Biochemist: This site on a Chryseobacterium CdiI immunity protein domain-containing protein mixes aromatic and acidic side chains across helices and loops. How can a nanobody cover the greasy parts without stranding polar groups away from water?

The target is: METQITEVNRIIDTYLNFEFLSAIDEGQYKETVIEFFKNMDQLKARGLDKNDEFIRFINEIYYDRSEKFEEHPVYEERIQTVFSEITEYCSPPYFWTTPLEVYLKNKWGLLVNDDI

The starting nanobody is: QVQLQESGGGVVGPGGSLRLACAFSGRTVSEYHMAWFRQTPGEERDFVAAIFRGGGATSYGDFVEGRFTITRDNAKNTVNLQMNFLKPEDTADYYCAASEYLGPRDKYDYWGQGTQVTVSS

Here is the predicted structure of the unmutated complex.
């Protein structure tokens, strides 16, 4: 449990850090979304779920980063969109109950091979 | 005590418009993630739209297709849903919900009683 949250934190720091996520263009953002959810899906396959500990952890990161939202609306939109999906504050299809390729295609309009 | 009350539901023809309002009391509306859901009998509540605490970014369910707009009025402590180009499949009870935290619909802190929207020929 603690090990999975540590891996979630590393994935978020890698793909969703402020400097990177604020600087990339829309094409790079789409690629980032694919890679983020691929990594999360590996954890999902190993038993990560949207339990109370996970939800609390995502919300703690959200509030820690929210001080940047006022001056950085692109960052705010990108973080809120992704965090809303992994906490299920969103419409179906849901990441947690949908095969990854179907989820990315139907929610995001993305194919796993589109960036190649 | 935090309370939510929806209003503005009614009967309208296809292609028509309605504006729903959610009166939020007891606390400041901008301190919460605010959302609209809708429900038909025998089904789970479907996410319609959200306006997030703080800066007010918004999110919409796929079926909205640009037809609805969620807004927040901090001075009136309300959240509104402008619904345009209504279709018969938009017929449902519409619920306002508030949460301090991002989470699935079963984790929302507060719900209103709902307001009925009926789109009929």
């Amino acid at each position: 449990m603690e090990t999975q949250i540590t891996e979630v934190n590393r994935i978020i720091d890698t793909y969703l850090n402020f400097e990177f996520l604020s600087a990339i263009d829309e094409g790079q953002y789409k690629e980032t979304v694919i890679e983020f959810f691929k990594n999360m899906d590996q954890l999902k396959a190993r038993g990560l779920d949207k339990n109370d500990e996970f939800i609390r952890f995502i919300n703690e990161i959200y509030y820690d980063r929210s001080e940047k939202f006022e001056e950085h609306p692109v960052y705010e939109e990108r973080i809120q969109t992704v965090f809303s999906e992994i906490t299920e504050y969103c419409s179906p299809p849901y990441f947690w109950t949908t095969p990854l390729e179907v989820y990315l295609k139907n929610k995001w309009g993305l194919l796993v091979n589109d960036d190649i | 005590q935090v309370q939510l009350q929806e209003s503005g539901g009614g009967v309208v023809g296809p292609g028509g418009s309605l504006r729903l309002a959610c009166a939020f009391s007891g606390r400041t509306v901008s301190e919460y993630h605010m959302a609209w859901f809708r429900q038909t009998p025998g089904e789970e509540r479907d996410f319609v739209a959200a306006i997030f605490r703080g800066g007010g970014a918004t999110s919409y369910g796929d079926f909205v297709e640009g037809r609805f707009t969620i807004t927040r009025d901090n001075a009136k402590n309300t959240v509104n849903l402008q619904m345009n180009f209504l279709k018969p499949e938009d017929t449902a009870d519409y619920y306002c919900a508030a949460s301090e935290y991002l989470g699935p619909r079963d984790k929302y802190d507060y719900w209103g009683q709902g307001t009925q929207v009926t789109v009929s020929s």

Structural biologist: We can compare each candidate with the reference, the best design up to that point, numbering residues sequentially rather than by an antibody scheme. All structures and binding effects here are computed, not measured, and may be mistaken.

Biochemist: What does the binder's phenylalanine 52 to asparagine do, in CDR2?

Structural biologist: It is predicted to bind much more weakly. Phe52 rests against the target's Gln80 and Tyr89, whereas the asparagine candidate cannot be placed reliably. A small amide probably cannot replace that broad nonpolar face.

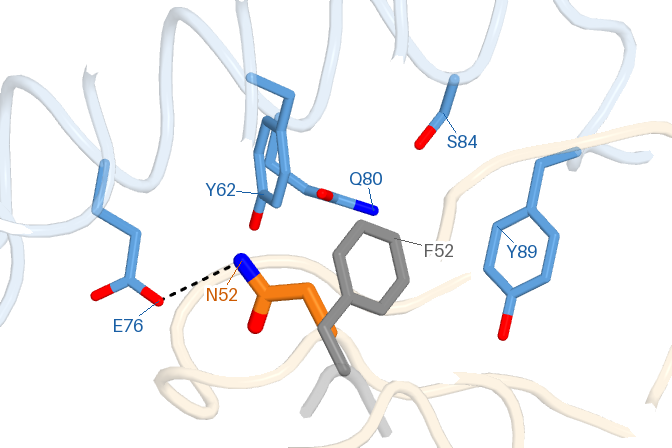
Phenylalanine 52 to asparagine near the target's Gln80 and Tyr89, with the old side chain gray, the new one orange and target residues blue. Here and below, any dashes link polar atoms that lie close in one sampled model; a bond that most other predictions lack is treated as absent in the text.

Biochemist: And leucine 102 to glutamate, in CDR3?

Structural biologist: A large predicted loss. Leu102 nestles among the target's Tyr62, Phe83, Thr87 and Tyr89, its backbone hydrogen-bonding to Asn59. No trustworthy binding arrangement emerges with glutamate, whose charge would presumably be costly to bury there.

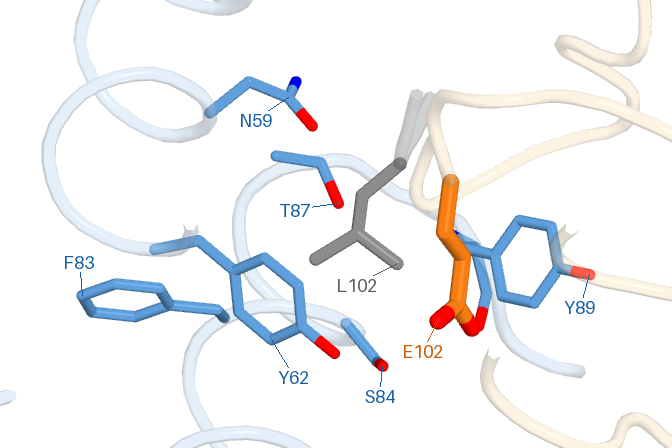
Leucine 102 to glutamate, overlaid on the earlier design's pose, with the target's Tyr62, Phe83 and Tyr89.

Biochemist: What about arginine 53 to isoleucine, in CDR2?

Structural biologist: It comes out ahead in the prediction and becomes the reference. Arginine's contact with the target's Tyr63 gives way to a backbone hydrogen bond to Tyr62, while the binder's Gly55 gains one to the target's Glu76. Isoleucine may seat the loop better.

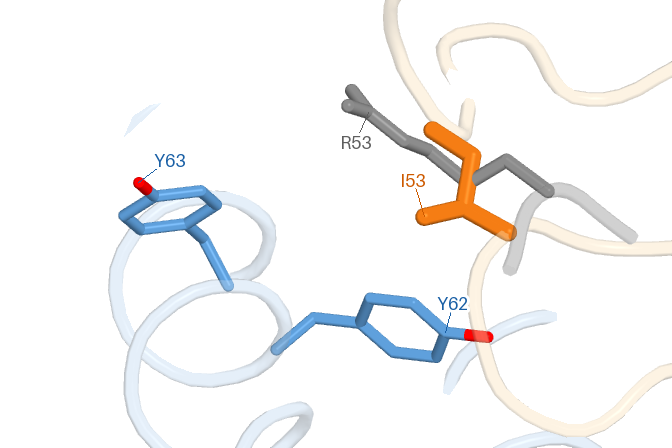
Arginine 53 to isoleucine beside the target's Tyr62 and Tyr63.

Biochemist: Suppose we combine glycine 56 to glutamine, in CDR2, with tyrosine 101 to isoleucine, in CDR3?

Structural biologist: The predicted effect is positive, and both edits enter the reference. Position 56 keeps its backbone bond to the target's Glu76, and 101 still touches Asn59. The binder's Phe47 and Ala50 pick up the target's Tyr89, though Gly55 loses its bond. Neither edit can be credited alone.

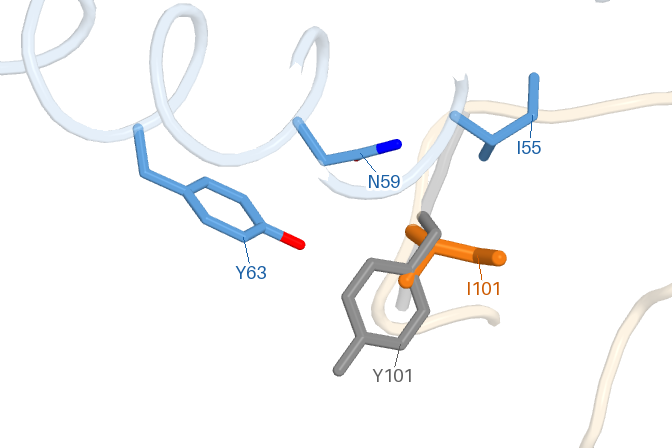
Tyrosine 101 to isoleucine with the target's Ile55, Asn59 and Tyr63.

Biochemist: How does glycine 103 to histidine fare, in CDR3?

Structural biologist: It falls far behind in the prediction. Glycine only grazes the target's Thr87, Glu88 and Tyr89, and histidine adds a faint touch on Ile55. The binder's Arg105 leaves the target's Tyr89, Cys90 and Ser91, so the ring may disturb the loop.

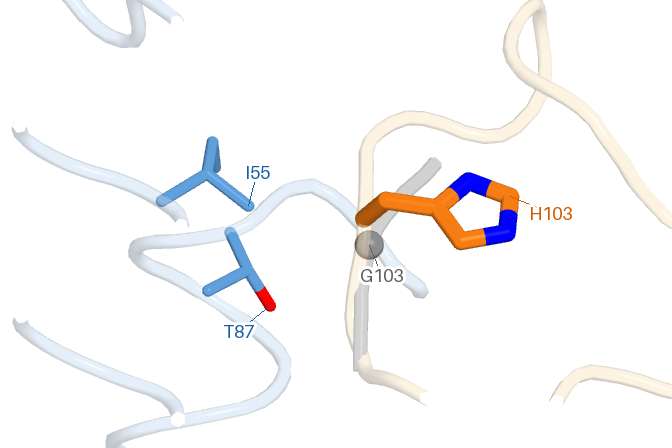
Glycine 103 to histidine near the target's Ile55 and Thr87.

Biochemist: And glycine 103 to arginine with proline 104 to alanine?

Structural biologist: The predicted loss is large. Both original residues skim the target's Thr87, Glu88 and Tyr89, but the candidate's placement is uncertain. Arginine's bulk or the loss of proline's rigidity could be responsible.

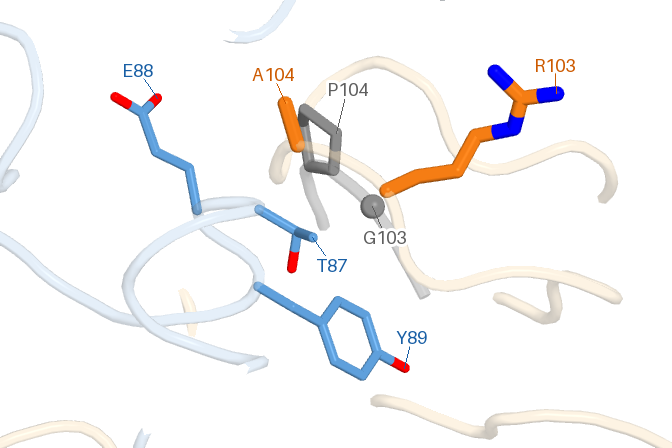
Glycine 103 to arginine and proline 104 to alanine near the target's Thr87, Glu88 and Tyr89.

Biochemist: What happens with isoleucine 53 to valine?

Structural biologist: It is predicted to bind more weakly. Valine keeps the backbone bond to the target's Tyr62 and even touches Tyr63, while the binder's Arg105 loses the target's Ser91. These contacts do not readily explain the drop.

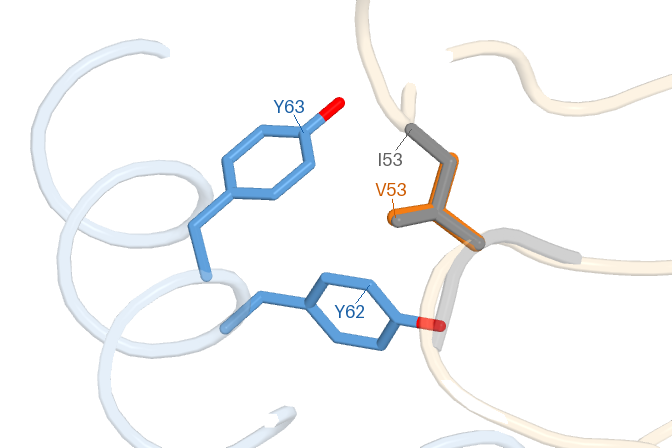
Isoleucine 53 to valine beside the target's Tyr62 and Tyr63.

Biochemist: And isoleucine 53 to serine?

Structural biologist: The predicted effect is strongly negative. The bond to the target's Tyr62 survives, but the binder's Phe47 parts from the target's Tyr89. Taken with arginine and valine, this suggests that position 53 prefers a sizeable, uncharged hydrocarbon.

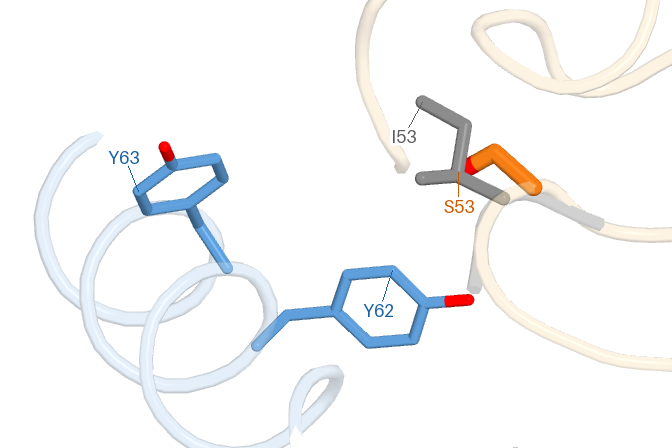
Isoleucine 53 to serine with the target's Tyr62 and Tyr63.

Biochemist: What about leucine 102 to phenylalanine with arginine 105 to proline, both in CDR3?

Structural biologist: That candidate comes out far behind in the prediction. Phenylalanine retains leucine's contacts and adds the target's Ile58 and Thr87, but proline holds none of arginine's contacts with Tyr89, Cys90 and Ser91. The binder also shifts position, and either edit could be to blame.

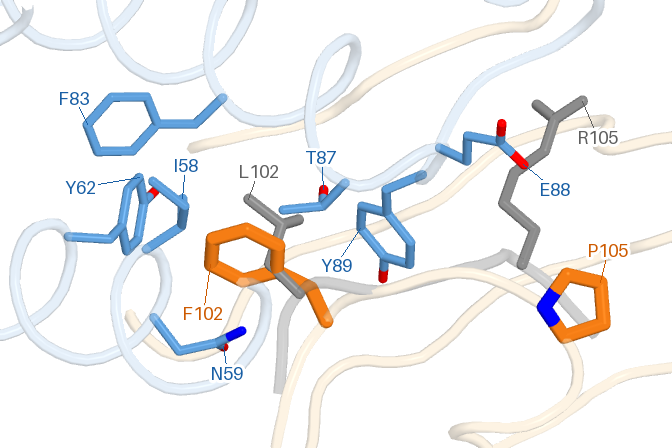
Leucine 102 to phenylalanine and arginine 105 to proline, with the target's Ile58, Tyr62, Phe83 and Tyr89.

Biochemist: In CDR2, what does glycine 54 to leucine do?

Structural biologist: It brings a large predicted loss. Glycine brushes the target's Ser66, Phe69, Glu70 and Glu76; leucine presses against Ser66. Contacts rearrange farther away, with the binder's Phe47 and Arg105 both leaving the target's Tyr89. Perhaps this turn needs glycine's small size or backbone freedom.

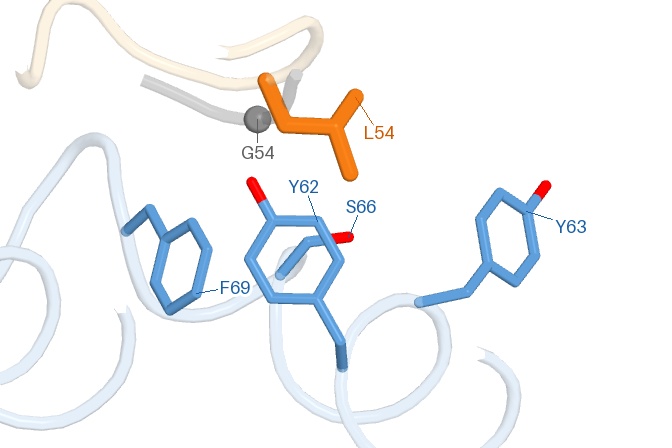
Glycine 54 to leucine near the target's Ser66 and Phe69.

Biochemist: How about leucine 102 to methionine?

Structural biologist: Binding is predicted to be much weaker. Methionine preserves the backbone bond to the target's Asn59 and the contacts with Tyr62, Phe83 and Tyr89, though the binder's His33 loses the target's Tyr62. Hydrophobicity alone seems insufficient; leucine's branched shape may matter.

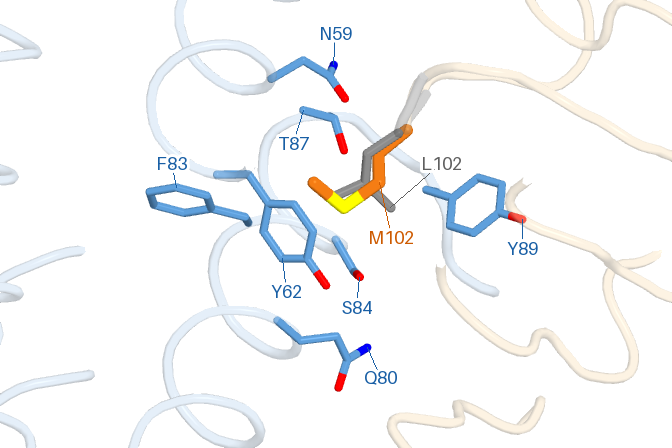
Leucine 102 to methionine among the target's Tyr62, Phe83 and Tyr89.

Biochemist: And alanine 35 to phenylalanine, in CDR1?

Structural biologist: The predicted effect is sharply negative. Phenylalanine makes firm contact with the target's Tyr89, which alanine scarcely reaches. However, the binder's Ala50 loses contact with that tyrosine and Tyr108 loses its hydrogen bond to it, suggesting that the new ring crowds its neighbours.

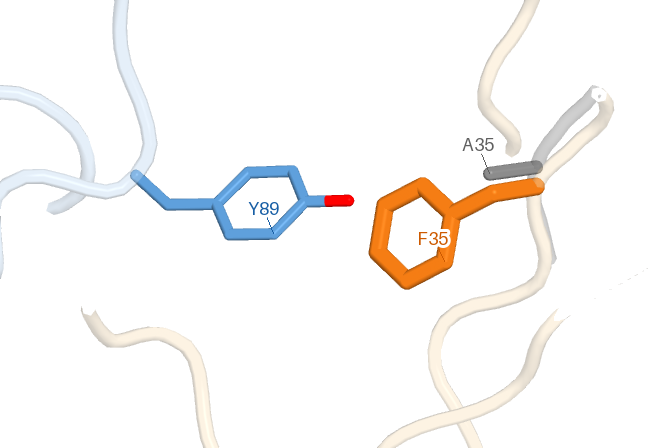
Alanine 35 to phenylalanine beside the target's Tyr89.

Biochemist: What does glycine 103 to threonine give?

Structural biologist: A predicted gain, making this the reference. Threonine adds only a light touch on the target's Ile55. Elsewhere, the binder's His33 and Ala35 close against the target's Tyr89, His33 adding a backbone hydrogen bond, while Phe47 and Arg105 let go of it. The benefit may come indirectly, through loop shape.

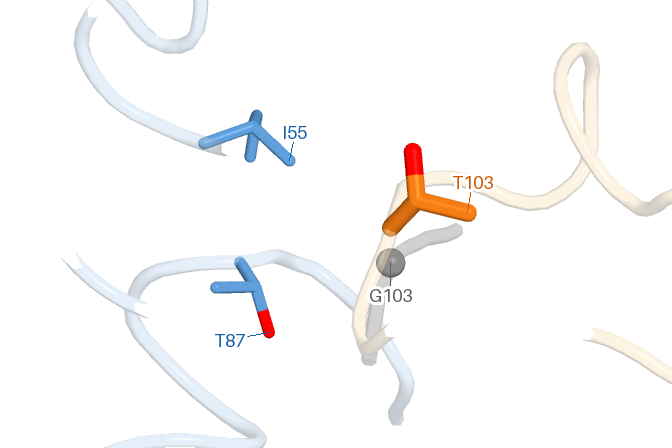
Glycine 103 to threonine near the target's Ile55 and Thr87.

Biochemist: Then threonine 103 to serine?

Structural biologist: Serine comes out behind in the prediction. It makes the same glancing contacts, but the binder's His33 and Ala35 release the target's Tyr89 as Arg105 returns to it. Threonine's compact branch may shape the loop in a way that glycine, serine and bulkier residues do not.

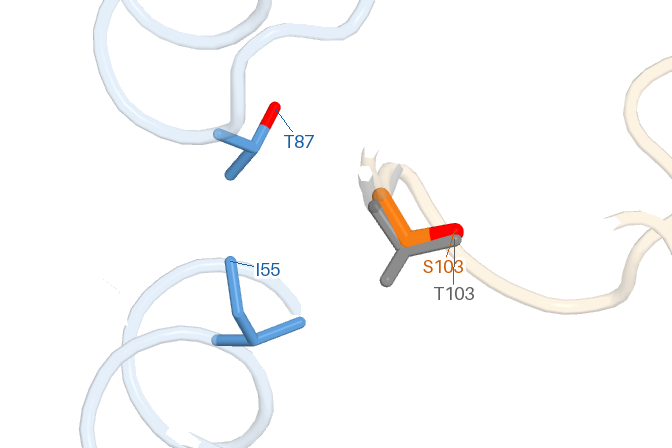
Threonine 103 to serine with the target's Ile55 and Thr87.

Biochemist: What about isoleucine 101 to tyrosine with tyrosine 108 to phenylalanine, in CDR3?

Structural biologist: The pair is predicted to bind far more weakly. Position 101 keeps the target's Asn59 and adds Tyr63, and 108 still meets Tyr89. The contacts leave this unexplained, and the restored ring cannot be separated from the missing hydroxyl.

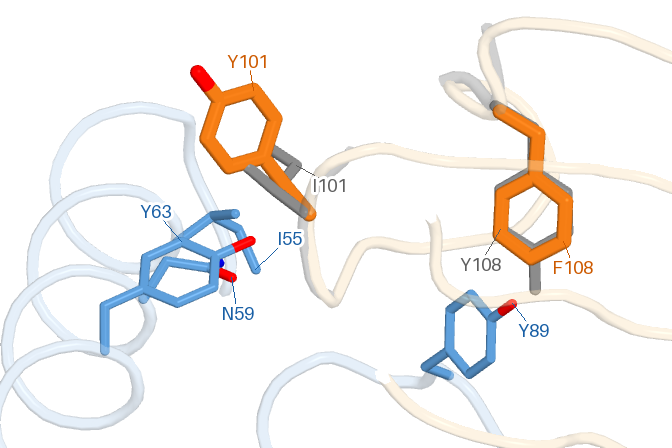
Isoleucine 101 to tyrosine and tyrosine 108 to phenylalanine, with the target's Asn59, Tyr63 and Tyr89.

Biochemist: And phenylalanine 52 to histidine?

Structural biologist: There is a large predicted loss. Histidine keeps contact with the target's Gln80 and Tyr89 and adds a hydrogen bond to Gln80, but the binder's Ala35 loses the target's Tyr89. As with asparagine, a smaller, more polar group seems a poor substitute for the phenyl ring.

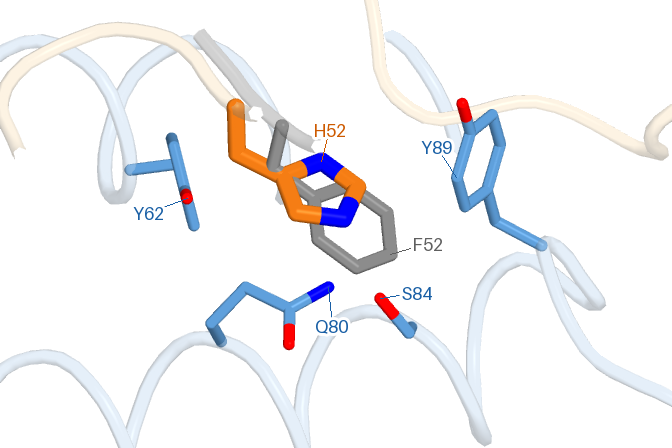
Phenylalanine 52 to histidine near the target's Gln80 and Tyr89.

Biochemist: What does leucine 102 to phenylalanine do alone?

Structural biologist: It lands far behind in the prediction. Leucine's contacts with the target's Asn59, Tyr62, Phe83, Thr87 and Tyr89 give way to no dependable arrangement. The pocket probably suits leucine's shape, and phenylalanine is unfavorable even without the proline edit.

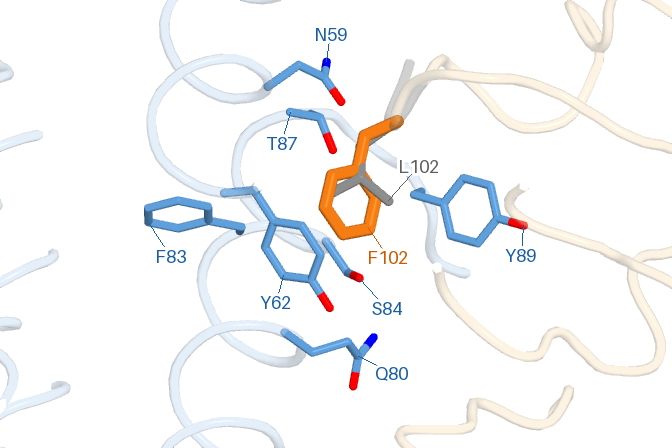
Leucine 102 to phenylalanine among the target's Tyr62, Phe83 and Tyr89.

Biochemist: Which design is best overall?

Structural biologist: The one carrying Ile53, Gln56, Ile101 and Thr103. It is predicted to bind far more tightly than the start, with a confidently modelled interface.

Its sequence is: QVQLQESGGGVVGPGGSLRLACAFSGRTVSEYHMAWFRQTPGEERDFVAAIFIGGQATSYGDFVEGRFTITRDNAKNTVNLQMNFLKPEDTADYYCAASEILTPRDKYDYWGQGTQVTVSS

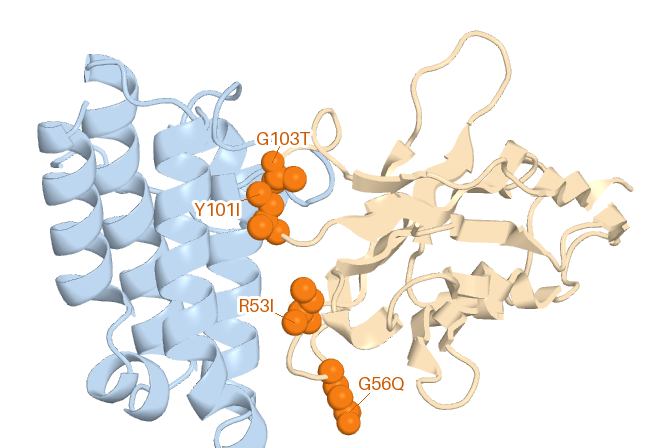
The final complex, with the target pale blue, the binder pale orange and side chains that differ from the start as orange spheres.

Biochemist: So what does this target want from a binder?

Structural biologist: The predictions favor enclosing the target's Tyr89 with the binder's His33, Ala35, Ala50, Phe52, Leu102 and Tyr108. They favor leucine at 102, a nonpolar ring at 52, isoleucine at 53 and threonine at 103, with Gln56 and Ile101 supported only as a pair. Binder backbone groups hydrogen-bond to the target's Asn59, Tyr62, Glu76 and Tyr89, while the binder's Lys107 forms a salt bridge with the target's Asp52 and Arg105 hydrogen-bonds to its Tyr94.

The predictions argue against bulk at binder positions 35, 54 and 103, polar replacements at 52, shrinking 53, and charge or a different hydrophobic shape at 102. They favor a close fit around the target's aromatic rings over simply adding contacts.